# Fitting a minibinder to a viral histone-like protein

The site on this viral histone-like protein from Burkholderiaceae poses a mixed chemical problem. A binder must cover hydrophobic side chains spread over helices and strands, satisfy backbone groups along a strand edge, and accommodate the charged residues nearby.

Target sequence: MTKDELVALIAERTGASKARAASALEAVIDGLTTSIRRDGYAKIHRLCSFSLVKRAPRKGRNPRTGEVVPVPARRVVKIKPLQALRDAVER

Starting binder, 64 residues: SSKKSRRERILEAAEEIMELGREYLEEIEENGGEVEEPDREALEKFAAAGVLLVFAEEEEEEEQ

This is the structural model for those sequences.
Amino acid sequence: MTKDELVALIAERTGASKARAASALEAVIDGLTTSIRRDGYAKIHRLCSFSLVKRAPRKGRNPRTGEVVPVPARRVVKIKPLQALRDAVER
Amino acid sequence: SSKKSRRERILEAAEEIMELGREYLEEIEENGGEVEEPDREALEKFAAAGVLLVFAEEEEEEEQ
Repeated sequence: MTKDELVALIAERTGASKARAASALEAVIDGLTTSIRRDGYAKIHRLCSFSLVKRAPRKGRNPRTGEVVPVPARRVVKIKPLQALRDAVER
Repeated sequence: SSKKSRRERILEAAEEIMELGREYLEEIEENGGEVEEPDREALEKFAAAGVLLVFAEEEEEEEQ
């Protein structure tokens, strides 16, 4: 389902205009992306949460020289489904 | 079929969208729910479901 199809579905079910539905969808997408990047956390109420998790640095090996080089800590996003999502998928 | 309230139709749409995102959630379970970057299409679905839930709460307030 494309973003345009999602907008149309929101407008159909809520009675909002497509313009209002698109604005709301874009605002939530932007808000999620910004909150994850800036705050390290975002939540869609009752559906899921997103957290930045730092993974520990480790030792790697330079394949050209054989030298052990540090692999820096990296950030990954952990996505946890919340109760409402689990109920929906079990139906 | 029986008539449903607008709130119920909105919640059904949210569930339908989340079912479309279910496969993505299952894929990431192998990695403990961790990804370097969330898939954009999955984010769009989660965001759309979130918008629908906010509208459903607005309908509930009007019904009360």

The binder lays two helices against the hydrophobic surface, while the loop between them hydrogen-bonds to the target's backbone at Val77 and Ile79. All structures and binding changes here are computational predictions, not measurements. Each step makes two replacements in the current lead, the best design so far, and is compared with it.

## 1. L25Y/A49M

L25Y/A49M ranks about level with the starting design, which remains the current lead. In binder helix 1, Tyr25 loses the leucine's contact with target Ile79. In helix 2, the longer Met49 rests against target Leu47, which alanine only grazed. The loss and gain may offset each other.

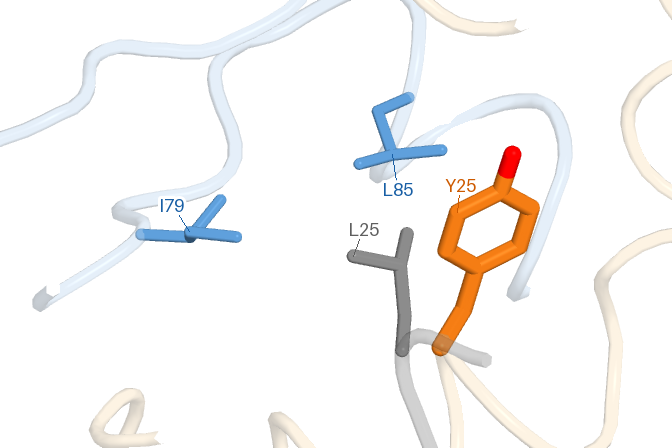
L25Y beside target Ile79 and Leu85, with the old side chain gray, the new one orange and target residues blue. The close-ups each come from a single predicted structure, whose polar contacts are dashed; the text counts only contacts that most of the models share.

## 2. I10V/L20Q

Predicted binding is essentially unchanged by I10V/L20Q, and neither helix 1 replacement is kept. Binder Val10, one carbon smaller than isoleucine, still meets target Arg13 and Thr14. Polar Gln20 largely withdraws from target Met1, suggesting that this contact contributes little.

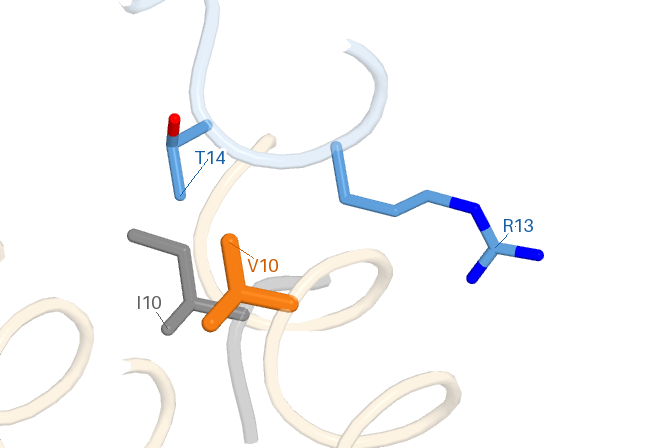
I10V with target Arg13 and Thr14.

## 3. A13L/A48F

A13L/A48F ranks far lower and is dropped. In the lead, Ala13 of binder helix 1 sits against target Leu9 and Arg13, and Ala48 of helix 2 against target Leu6. The variant cannot be placed reliably on the target. Larger side chains may not fit where the helices approach so closely, though either replacement could be responsible.

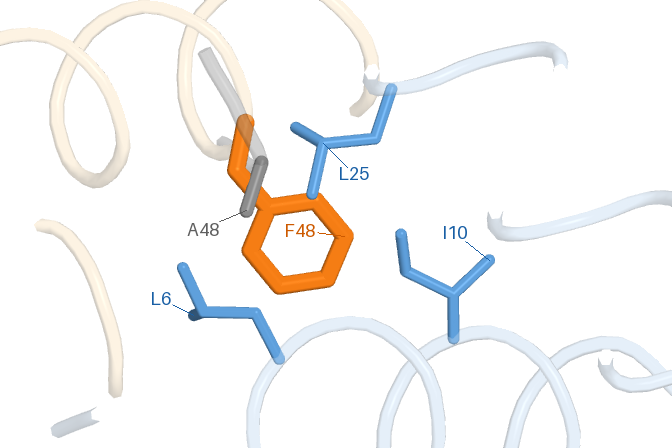
A48F with target Leu6, Ile10 and Leu25.

## 4. A13G/G32D

With A13G/G32D the ranking hardly moves, so the lead stands. Lacking a methyl group, binder Gly13 only brushes target Leu9 and Arg13, and binder Ile17 also loses Leu9. In the loop, Asp32 stays as marginal to target Lys78 as glycine was, so the opposite charges yield no salt bridge.

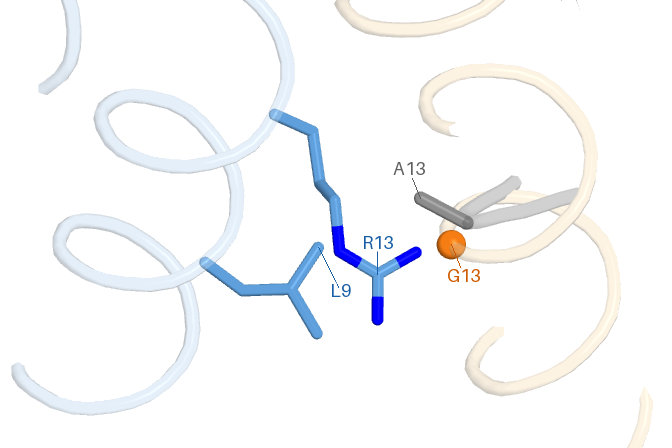
A13G near target Leu9 and Arg13.

## 5. E19D/A47S

E19D/A47S scores on a par with the current lead and is not retained. Shortening the acid at position 19 of binder helix 1 removes only a glancing contact with target Val89. On helix 2, Ser47 keeps alanine's contacts with target Val28 and Ile29, probably because it is still small.

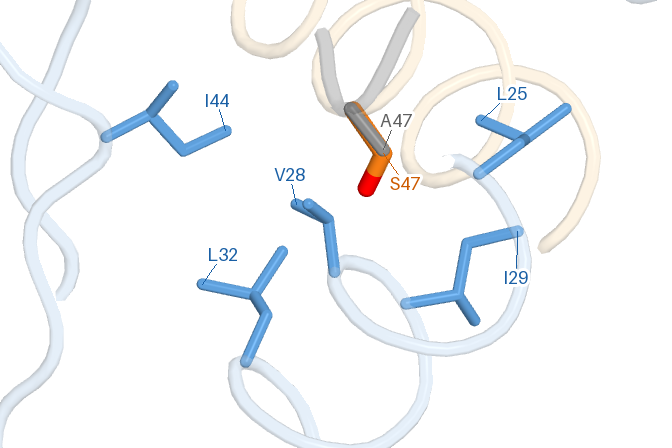
A47S among target Leu25, Val28, Ile29, Leu32 and Ile44.

## 6. E19R/A49Y

E19R/A49Y ranks higher and becomes the current lead. Where binder Ala49 scarcely reached target Leu47, the tyrosine ring covers both Ile44 and Leu47. Binder Phe46 gains the same two partners, although binder Leu53 loses Leu47. Arg19 makes no lasting contact with the target. Fuller burial of this hydrophobic patch is a plausible explanation, but neither replacement is tested alone.

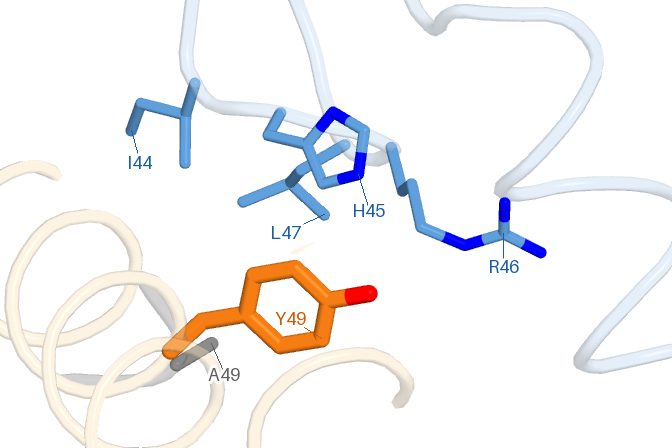
A49Y beside target Ile44, His45, Arg46 and Leu47.

## 7. G33Q/V51W

Predicted binding is far weaker with G33Q/V51W, which is discarded. The lead's loop residue Gly33 shares a backbone hydrogen bond with target Ile79, and its Val51, on helix 2, nestles among target Ile10, Ala24 and Val28. No dependable complex emerges for the variant. Tryptophan may overfill that pocket, or the loop may need glycine's conformational freedom.

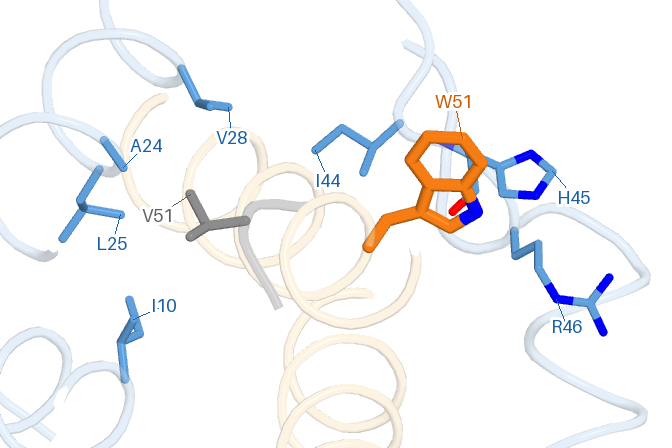
V51W laid onto the earlier design's pose, with target Ile10, Ala24, Leu25, Val28, Ile44, His45 and Arg46.

## 8. M18Q/R22K

M18Q/R22K ranks about the same, leaving the lead in place. On binder helix 1, Gln18 keeps methionine's contact with target Leu85 and trades the one with Leu47 for a hydrogen bond to the target backbone at Arg46. Binder Lys22 loses arginine's contact with target Val89. The new bond may compensate for the lost packing.

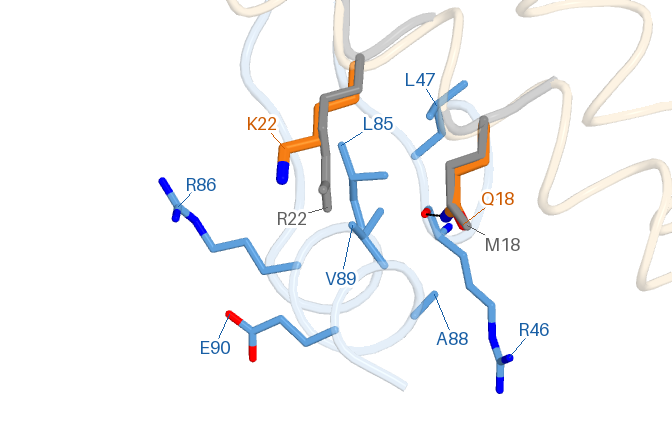
M18Q/R22K with target Arg46, Leu47, Leu85, Arg86, Ala88, Val89 and Glu90.

## 9. E15L/V35L

E15L/V35L scores far below the current lead and is set aside. Its position on the target is uncertain. In the lead, Glu15 of helix 1 has no stable target partner, and loop residue Val35 pairs with target Val77 through backbone atoms that leucine also has. These contacts do not explain the drop, though beta-branched valine may better support an extended backbone.

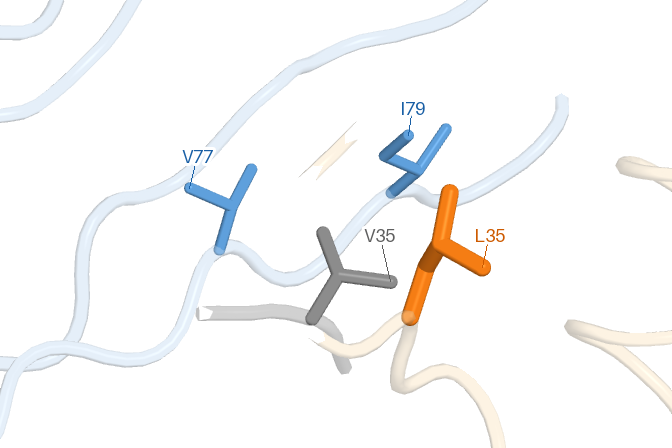
V35L alongside target Val77 and Ile79.

## 10. R22W/G50V

Predicted binding is stronger with R22W/G50V, and both replacements join E19R/A49Y in the current lead. On binder helix 1, Arg22 touched only target Val89, whereas the broad ring of Trp22 spans Pro81, Leu85 and Val89. On helix 2, Gly50 hardly reached target Ile44, whereas Val50 presses against both Ile44 and Val28. Each appears to bury more nonpolar surface, and their contributions cannot be separated.

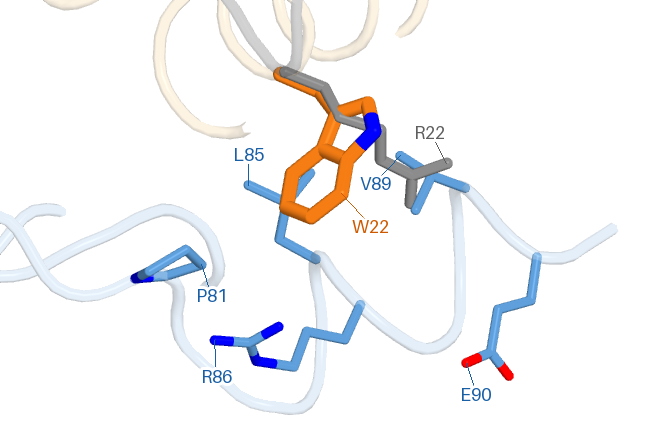
R22W with target Pro81, Leu85, Arg86, Val89 and Glu90.

## 11. P38R/F55L

P38R/F55L ranks much lower and is not kept. The lead's Pro38 seats the loop against target Val77 and Ile79, while its Phe55, late in helix 2, covers target Thr14, Ala16 and Arg20. The variant has no trustworthy docked arrangement. Swapping a rigid ring for a flexible, charged chain could unsettle the loop, and leucine may cover less than phenylalanine.

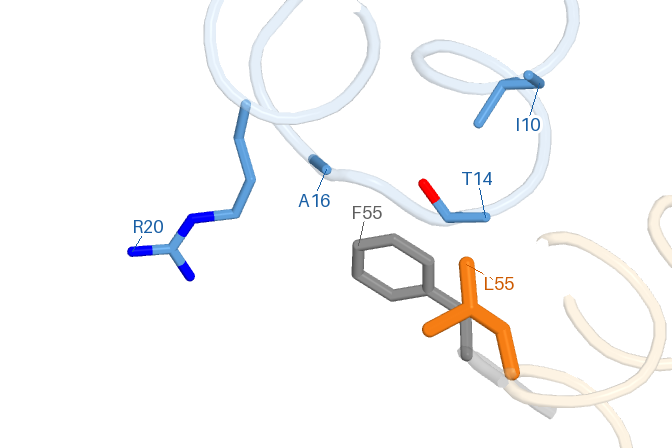
F55L near target Ile10, Thr14, Ala16 and Arg20.

## 12. R9E/F46M

R9E/F46M scores below the current lead, which stays. On binder helix 1, Glu9 preserves the backbone hydrogen bond to target Arg13. On helix 2, Met46 retains target Ile44, Leu47 and Phe50 and adds Cys48. However, binder Ile10, Ala13 and Ile17 lose contact with target Arg13, Leu9 and Leu6, respectively. A looser helix 1, or the missing aromatic ring, may outweigh the gains.

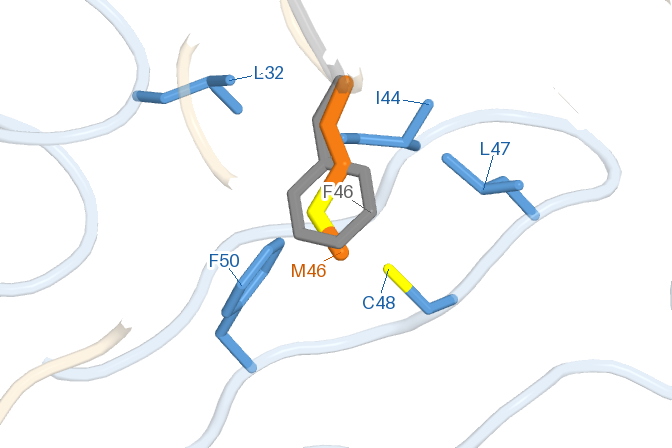
F46M among target Leu32, Ile44, Leu47, Cys48 and Phe50.

## 13. W22F/L43D

W22F/L43D gives much weaker predicted binding and is dropped. Binder Phe22 holds target Leu85 and Val89 but, unlike tryptophan, misses Pro81. On helix 2, Asp43 meets target Ile29 instead of leucine's partner Phe50, and binder Pro38 leaves target Val77 and Ile79. Stripping water from a carboxylate in nonpolar surroundings is probably costly, and the smaller ring may add to the loss.

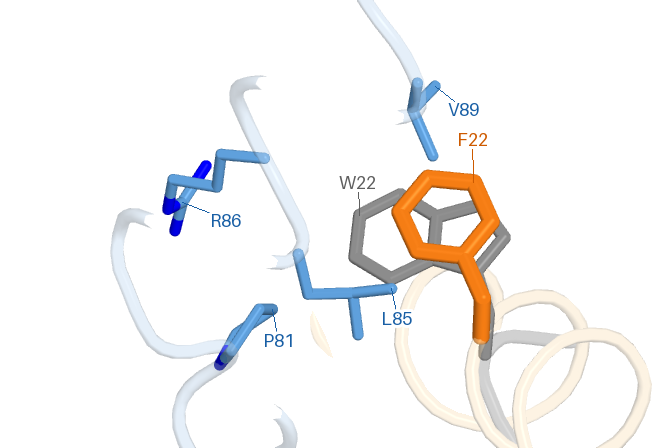
W22F with target Pro81, Leu85, Arg86 and Val89.

## 14. L20F/P38V

The L20F/P38V variant ranks lower, so the lead is unchanged. Despite its size, binder Phe20 loses leucine's contact with target Met1. In the loop, Val38 touches target Phe50 and Val77 rather than Val77 and Ile79, while binder Leu43 shifts from target Phe50 to Leu32. As in step 11, proline's shape may matter, but a second replacement again clouds the inference.

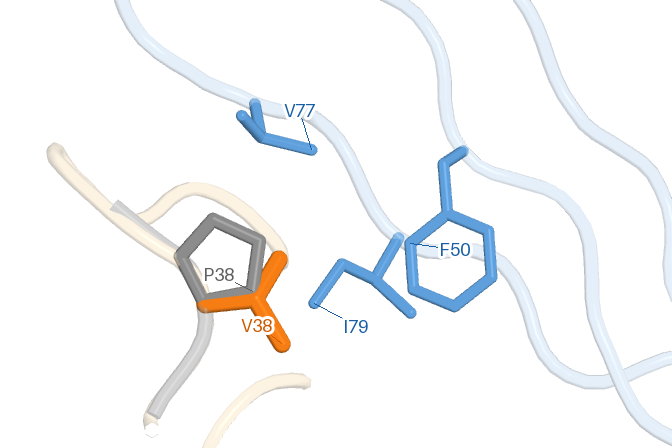
P38V beside target Phe50, Val77 and Ile79.

## 15. V35P/E44I

V35P/E44I scores far below the current lead and is discarded. Binder Pro35 loses valine's backbone hydrogen bond with target Val77, consistent with proline having no amide hydrogen to donate. On helix 2, Ile44 keeps glutamate's contacts with target Lys3 and Ile29 and adds Leu6. Binder Trp22 also slips off target Leu85 and Val89, so a disturbance in the loop may be spreading to helix 1.

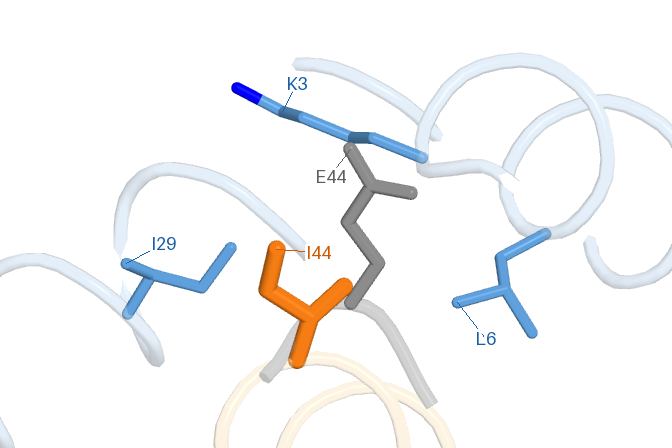
E44I with target Lys3, Leu6 and Ile29.

## 16. I10Y/F46I

Predicted binding is far weaker for I10Y/F46I, and neither replacement is kept. Binder Tyr10 still meets target Arg13 and Thr14, adding a hydrogen bond to the latter's backbone, and binder Ile46 retains target Ile44, Leu47 and Phe50. Yet binder Arg6, Arg9 and Ala13 lose their respective links to target Thr14, Arg13 and Leu9. Bulky tyrosine may displace helix 1, or isoleucine may fill phenylalanine's space poorly.

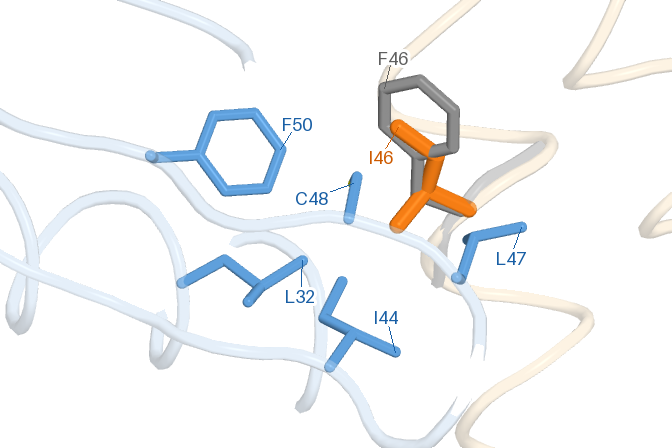
F46I among target Leu32, Ile44, Leu47, Cys48 and Phe50.

## 17. I10H/G33V

I10H/G33V ranks far lower, and the lead stands. The variant cannot be positioned with confidence, so its contacts are unknown. Histidine puts a polar ring where binder Ile10 lay against target Arg13 and Thr14, and valine restricts the loop where Gly33 bonded to target Ile79. Both variants lacking Gly33 fare poorly, as do both with a ring at binder position 10, so either replacement could be the cause.

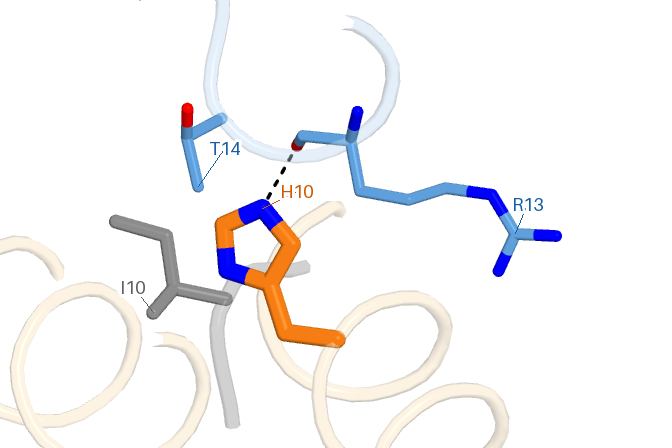
I10H next to target Arg13 and Thr14.

## The resulting design

The best design overall comes from step 10 and carries E19R/R22W/A49Y/G50V. It ranks far higher than the start, and its interface is predicted with confidence.

Final sequence: SSKKSRRERILEAAEEIMRLGWEYLEEIEENGGEVEEPDREALEKFAAYVVLLVFAEEEEEEEQ

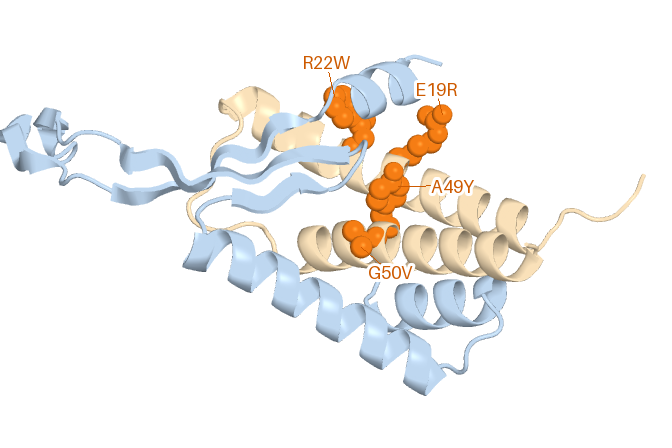
The whole final complex, with the target pale blue, the binder pale orange and the E19R/R22W/A49Y/G50V side chains as orange spheres.

## What this target wants from a binder

The predictions favor fuller hydrophobic coverage of two target patches. One, formed by Pro81, Leu85 and Val89, suits a broad aromatic such as binder Trp22. The other, around target Val28, Ile44, Leu47 and Phe50, suits aromatics at binder positions 46 and 49, supported by aliphatic Leu43 and Val50.

Where the binder meets the target's early helices, the predictions favor compact side chains: isoleucine or valine at binder position 10, small residues at 13, 47 and 48, and valine at 51, with Phe55 covering the edge. In the binder loop, they favor Gly33 and Val35 for backbone pairing and Pro38 for packing against the strand.

The changes to avoid appear to be bulk at the close-fitting positions, charge at binder position 43, and anything that reshapes the loop's grip on the strand. Because every step pairs two replacements, these preferences for individual positions remain inferences.